# Designing a minibinder for DinB

The target is the damage-inducible protein DinB from Rhodobacterales.

Target sequence: MNSQDPTRPFRLMARNNRLTNFRLGQTLRQLAPSEWEAPRSGFFPSLRSTLNHLLTVDLFYVDALEGGTTGFSHRETPEPYPDLDDLIAAQAEVDQRLIDFCEGLAPADLDRVVEVHRPDRVQREPLPELLLHMSHHATHHRGQVHAMLAATSIAPPPQFDEFLTRDATPARRDEMRALGWSEDYLAS

Starting binder: GPEDMTPDEREQYVHELFQKMFASDDLEEKRSYLEQMKATPDLLDDTYAAILAWERVVEAQIAEAAQ

Here is the predicted structure of the unmutated complex.
């Protein structure tokens, strides 16, 4: 462990996000077809609406992190990924973009301000705070999804809050193998 | 009006409209509450996204009922 590398926590965050979303995707593929869009109690009305919201916000912020100016367009189309397999694939793709971004960070980059372009203004966010917000936002909505899944045919759902720990569950070993990741990579 | 509210008051106002919408059995009444929510300025991003998501549900229900 390199305790002097201030960018390492962000690499860990991005990798954990991908791993958690991988587990979530595998879980969602077990849904009966009607459960994806079924109306449910919650802040958003369905699994589909909740996960489309999470994905489109991720697309918006990752575009901004990469220096883009048009990422808000992802938020203008309601539920652009109505098909579950398309959503899972798009989430995996943006998760990898976040990993690639975080793996490219140098310590000096942590002083950067990210421009988040909106239709009527440019929002300016310190880079570390935007990354932490993305992690918080994803965890928040995955919690909502976990609650909804408890009422589906796949109850009880697995936990989506397993972080990078040395005492991880055996399920993580299978998931890591499927991703092609070593424990050393996940921790680096 | 909503434009005279603080940000926290606007979020609470929208929350109360959601409660009324969920309690209603009338699709046109649900639509009316959503219109009042949408007219509220400067809501949190997640709040506005939820309004739009529920609007799509209610509009689909109205369209279904018209068949």
């Amino acid at each position: 462990m390199n305790s002097q590398d201030p960018t390492r926590p962000f690499r860990l965050m991005a990798r954990n996000n991908r791993l958690t979303n991988f587990r979530l995707g595998q879980t969602l593929r077990q849904l009966a077809p009607s459960e994806w869009e079924a109306p449910r109690s919650g802040f958003f009305p369905s699994l589909r609406s909740t996960l489309n919201h999470l994905l489109t916000v991720d697309l918006f912020y990752v575009d901004a992190l990469e220096g883009g100016t048009t990422g808000f367009s992802h938020r203008e189309t309601p539920e652009p990924y109505p098909d579950l397999d398309d959503l899972i694939a798009a989430q995996a793709e943006v998760d990898q973009r976040l990993i690639d971004f975080c793996e490219g960070l140098a310590p000096a980059d942590l002083d950067r301000v990210v421009e988040v372009h909106r239709p009527d203004r440019v929002q300016r966010e310190p880079l570390p705070e935007l990354l932490l917000h993305m992690s918080h936002h994803a965890t928040h909505h995955r919690g909502q999804v976990h609650a909804m899944l408890a009422a589906t045919s796949i109850a009880p759902p697995p936990q989506f809050d397993e972080f990078l720990t040395r005492d991880a569950t055996p399920a993580r070993r299978d998931e890591m193998r499927a991703l092609g990741w070593s424990e050393d990579y996940l921790a680096s | 009006g909503p434009e005279d509210m603080t940000p926290d008051e606007r979020e609470q106002y929208v929350h109360e409209l959601f409660q009324k919408m969920f309690a209603s059995d009338d699709l046109e009444e649900k639509r009316s509450y959503l219109e009042q929510m949408k007219a509220t300025p400067d809501l949190l991003d997640d709040t506005y996204a939820a309004i739009l998501a529920w609007e799509r549900v209610v509009e689909a229900q109205i369209a279904e009922a018209a068949q």

None of these binders has been made or assayed, so every structure and binding effect here is a prediction.

## The target's G42–P45 loop

Problem 1. Does the binder mutation F22K compromise binding relative to the starting design?

Solution. No, it is a predicted improvement. F22, on binder helix 1, has no steady target contact, whereas lysine's long, polar side chain hydrogen-bonds to the backbone of target G42. This variant becomes the template, the best design so far, on which the next mutations are made.

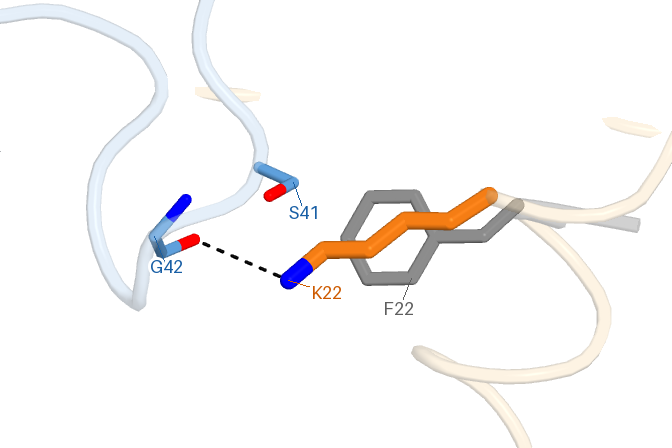
F22K near target S41 and G42, with the old side chain gray, the new one orange and target residues blue. Only one of the repeated predictions is pictured each time, with dashes for its possible hydrogen bonds; the discussion ignores those that don't recur across predictions.

Problem 2. Would A50L/V57Q outcompete the template for DinB?

Solution. No, it is predicted to lose badly, and no reliable complex emerges. On binder helix 3, A50 rests against target F43 and F44, and V57 against target P45. Leucine may crowd the rings, or glutamine may suit proline's nonpolar surface poorly. The template stays.

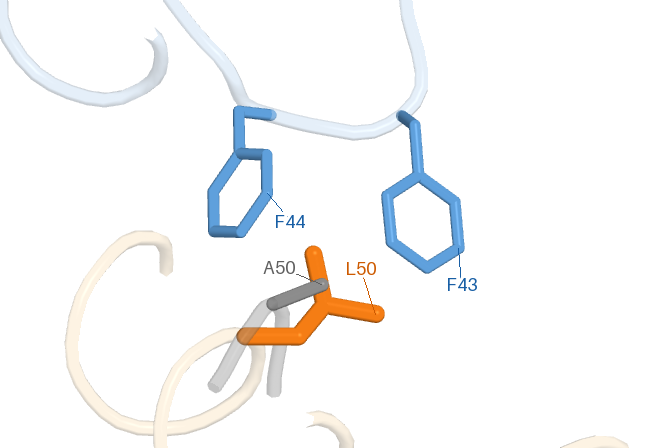
A50L beside target F43 and F44.

## The target's histidines and their surroundings

Problem 3. Does D46E push affinity up or down?

Solution. Neither, the prediction suggests. Binder D46 touches target F43 and hydrogen-bonds to target H53, H137 and H141. Glutamate keeps all this and also leans against H53, so the histidines seem to accept either carboxylate. The template keeps D46.

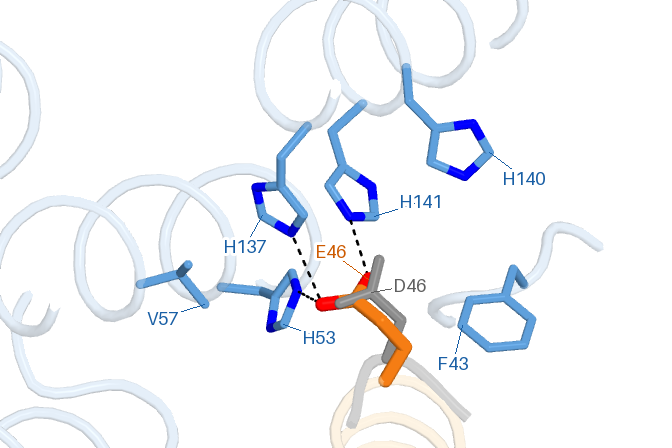
D46E among target F43, H53, H137 and H141.

Problem 4. What does D46H/R56N do to binding?

Solution. It weakens predicted binding. Binder H46 still touches target F43 but loses the histidine hydrogen bonds. Binder R56 lies against target P78 and forms a salt bridge with target E79, while the shorter, neutral asparagine only grazes them. Either loss could matter, and both mutations are dropped.

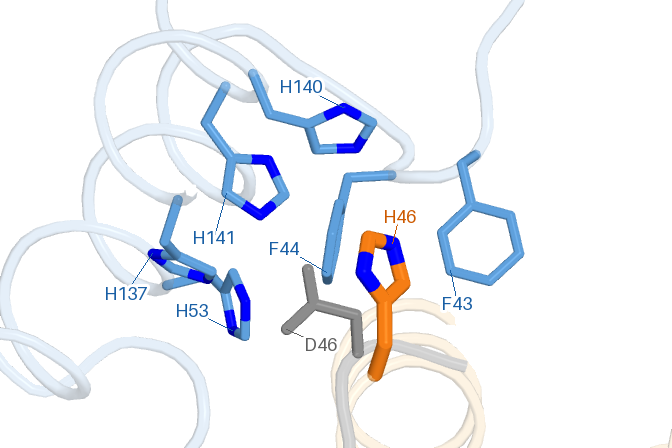
D46H with target F43, H53, H137 and H141.

Problem 5. Would you expect D45T/D46L to loosen the binder's hold?

Solution. Yes, sharply, with no dependable binding mode predicted. Binder D45 forms salt bridges with target R75 and R118, which neutral threonine cannot do. Leucine has no polar group to offer the target histidines in place of D46. The template is unchanged.

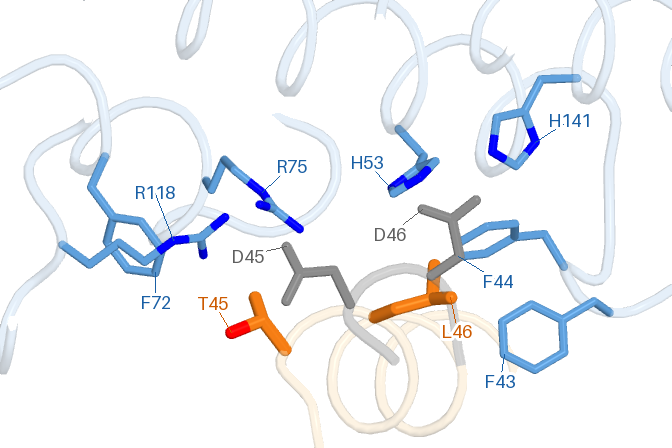
D45T/D46L near target H53, R75, R118 and H141.

Problem 6. How would you rate K22L/D46N?

Solution. Most likely harmful to predicted binding. Binder L22 loses the hydrogen bond to target G42, while N46 keeps aspartate's contacts but not its charge. The lost bond fits the first trial, though the lost charge may contribute too. Neither mutation is kept.

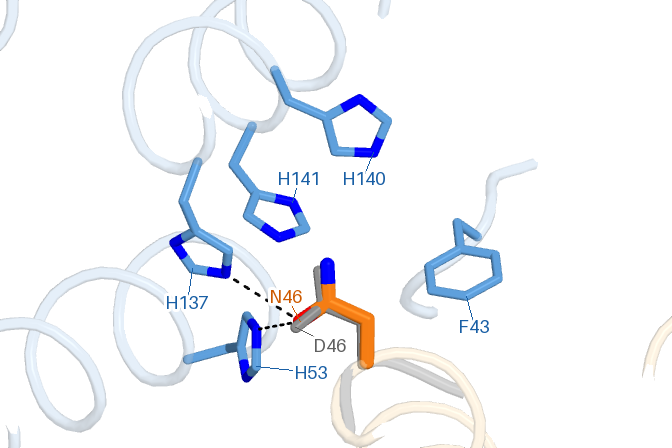
D46N facing target H53, H137 and H141.

Problem 7. Does D46E/R56H compromise binding relative to the template?

Solution. No, predicted binding improves. Binder E46 again bonds to the target histidines. Binder H56 gives up the salt bridge and lies against target P78 and E79, while binder D45 loses its close packing with target R75. Since D46E alone changes little, the gain probably involves R56H, alone or in combination, though the contacts do not clearly explain it. Both mutations enter the template.

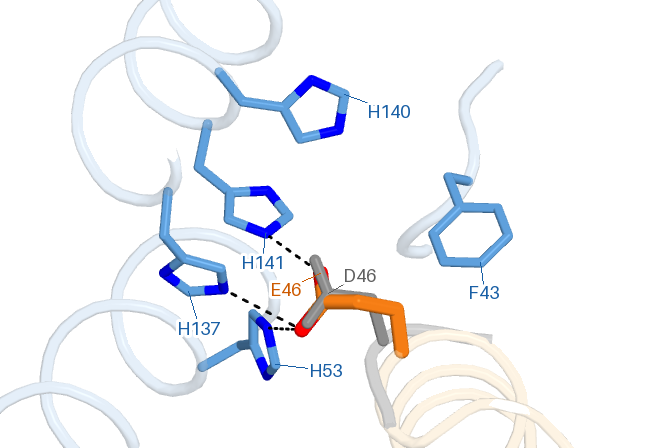
D46E with target F43, H53, H137 and H141.

## Binder helix 3 between target F43 and R75

Problem 8. Would A49S/A50R/V57Y outcompete the template?

Solution. Yes, the prediction says it plausibly would. Binder S49 trades alanine's contact with target F44 for a hydrogen bond to target R75. Binder R50 also leaves F44, but lies along target F43 and hydrogen-bonds to its backbone. The larger Y57 covers target P39 as well as P45.

Elsewhere, binder D45 regains its packing with target R75, E46 forms a salt bridge to that arginine, and L52 meets target E76, although binder A53 loses target P45. No mutation can be credited separately, and all three join the template.

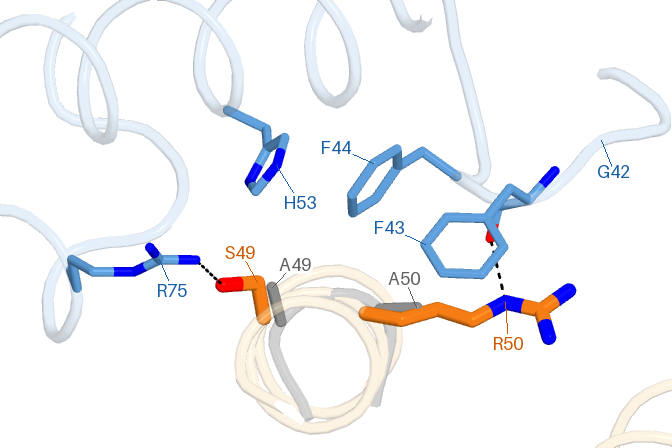
A49S/A50R near target F43, F44 and R75.

Problem 9. Does D45E/E46K/S49K push affinity up or down?

Solution. Far down in the prediction, which finds no convincing complex. In the template, all three binder positions engage target R75. D45E keeps its charge, but the two lysines would probably repel that arginine, and K46 cannot accept hydrogen bonds from the target histidines. The template stands.

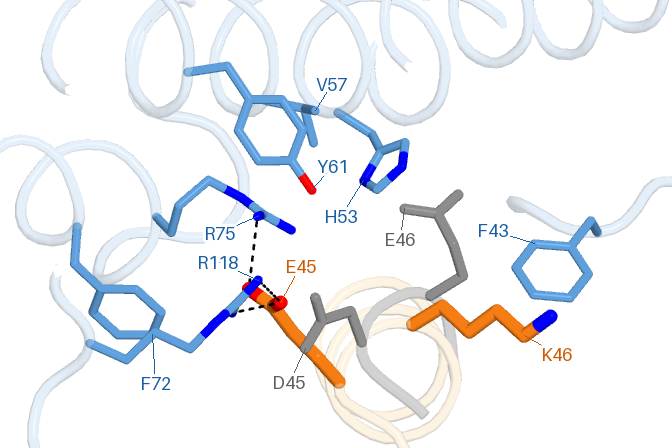
D45E/E46K near target H53, R75 and R118.

Problem 10. What does E46D/R50Y/Y57E do to binding?

Solution. It greatly weakens predicted binding. Binder D46 now only brushes the target histidine site and R75. Binder Y50 touches target F43 without the backbone bond, E57 retains target P45 but loses P39, and K22 lets go of target G42. Aspartate serves well in earlier templates, so its poor reach here may reflect a shifted binder. All three mutations are discarded.

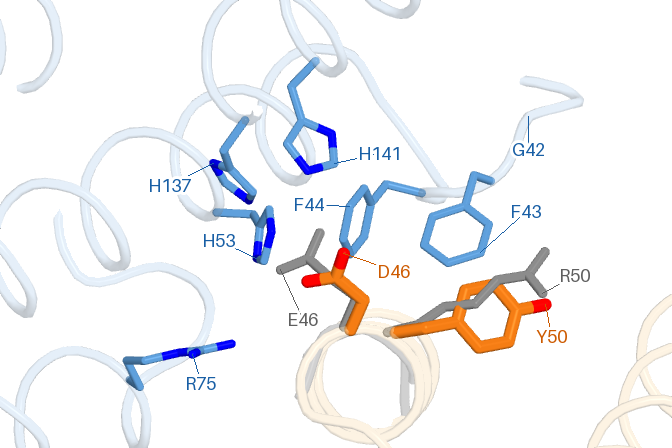
E46D/R50Y with target F43, H53, R75 and H137.

Problem 11. Would you expect R50I/A53I to loosen the binder's hold?

Solution. Yes, the modelled hold is much looser. Binder I50 touches target F43 and F44 but loses the backbone bond. Binder I53 extends alanine's contact with target F44 to P45, H53 and P78. Meanwhile, binder L52 loses target P78 and Y57 loses target P39, suggesting that the added bulk displaces the helix. The template stays.

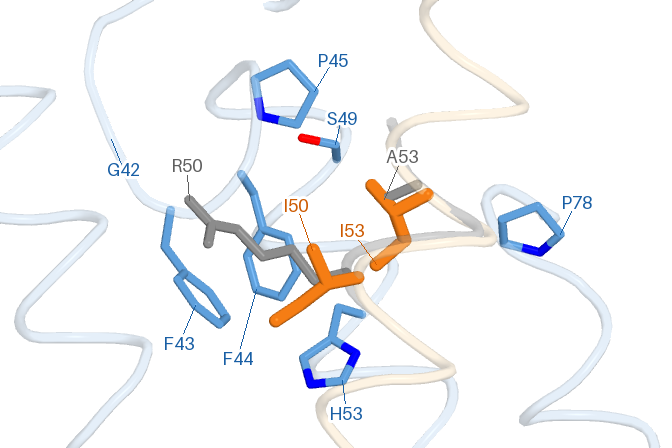
A53I/R50I among target F43, F44, P45, H53 and P78.

Problem 12. How would you rate E46L/R50K/W54V?

Solution. Very harmful, most likely, and no trustworthy bound structure is predicted. Leucine removes the binder carboxylate that engages the target histidines and R75. Lysine keeps R50's charge but may miss its backbone bond. Binder W54 covers target F44 and P45 and hydrogen-bonds to the target F43 backbone, a combination small, nonpolar valine cannot supply. None is carried forward.

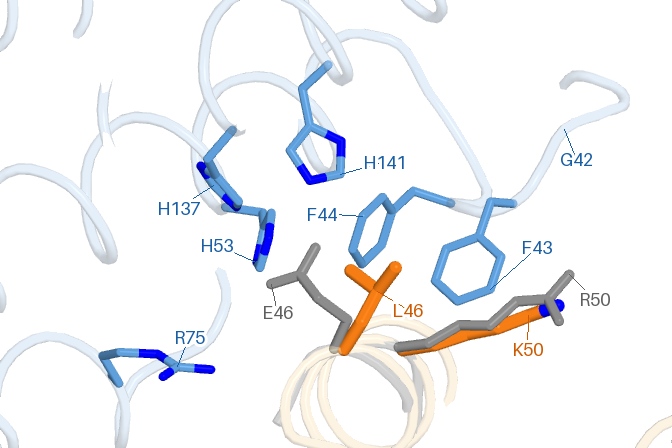
E46L/R50K near target F43, H53, R75 and H137.

Problem 13. Does K22L/D45S/A53D compromise binding relative to the template?

Solution. Yes, severely, according to the prediction. Binder L22 again loses target G42. Binder S45 replaces the salt bridges to target R75 and R118 with hydrogen bonding to R75 alone. Binder D53 still touches target F44, probably an unfavorable place for a charge. Binder E46 also loses its R75 salt bridge, and L52 leaves target E76 and P78. The template is retained.

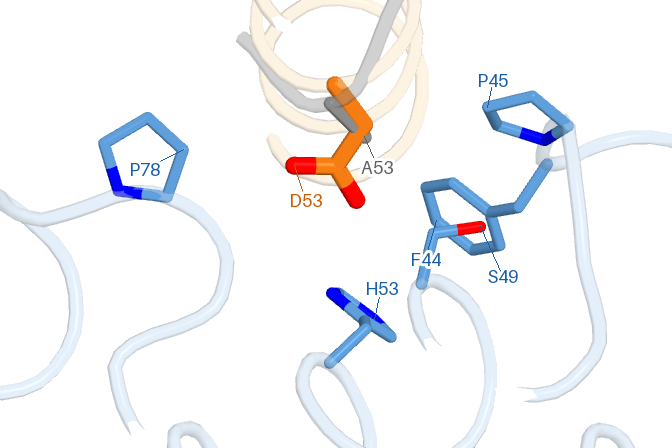
A53D beside target F44, P45 and H53.

## The target's R75–P78 stretch

Problem 14. Would L52F outcompete the template?

Solution. No, it is predicted to lose. Binder L52 nestles against target E76 and P78, whereas phenylalanine scarcely reaches P78. Binder D45's packing and E46's salt bridge with target R75 also disappear, so the rigid ring seems to fit poorly and unsettle its neighbors. Leucine stays.

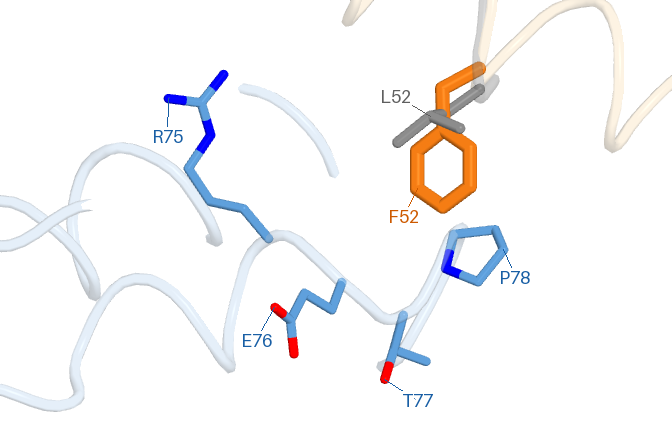
L52F near target R75, E76 and P78.

Problem 15. Does E46W/S49Y/L52N push affinity up or down?

Solution. Steeply down, the prediction indicates, with no credible docked arrangement. Two large aromatics replace the binder's polar partners for the target histidines and R75, and may crowd that site. Asparagine removes the leucine that sits against target E76 and P78. The template is unchanged.

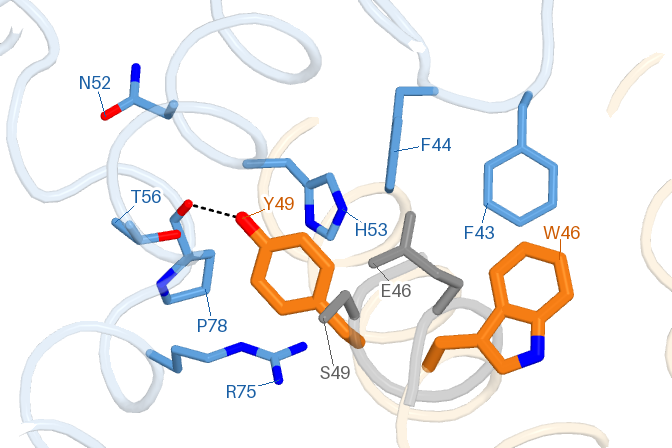
E46W/S49Y near target F43, H53 and R75.

## What DinB asks of a binder

The best design comes from trial 8 and carries F22K/D46E/A49S/A50R/R56H/V57Y. It is predicted to bind far better than the starting design, with a confidently modelled interface.

Final binder: GPEDMTPDEREQYVHELFQKMKASDDLEEKRSYLEQMKATPDLLDETYSRILAWEHYVEAQIAEAAQ

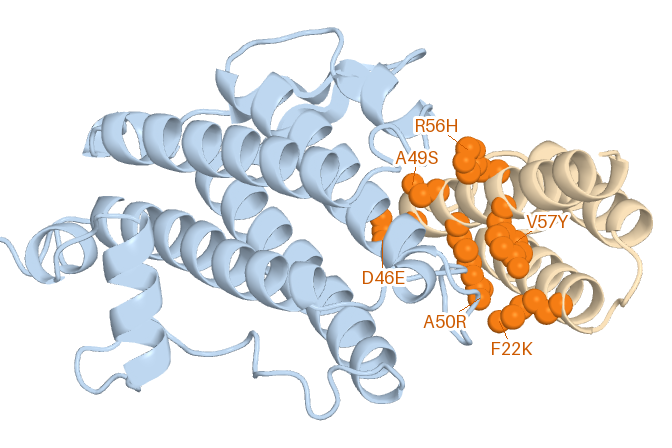
The final complex, with the target pale blue, the binder pale orange and the side chains that differ from the start as orange spheres.

The predictions favor an acidic center on binder helix 3: D45 for target R75 and R118, and a carboxylate at 46, glutamate in the final design, for target H53, H137, H141 and R75. Small, polar S49 adds a bond to target R75.

Along the target's loop, they favor hydrogen-bond donors for the backbone: binder K22 for G42, and binder R50 and W54 for F43. Binder W54 and Y57 supply aromatic surface for target F44, P45 and P39, with a small alanine at binder position 53. Near target E76, P78 and E79, binder L52 and H56 complete the interface.

The predictions disfavor phenylalanine at binder position 52. They also argue against removing the acids, placing lysines beside target R75, putting large nonpolar side chains at binder position 50, or adding bulk or charge at 53, although these mutations appear only in combinations.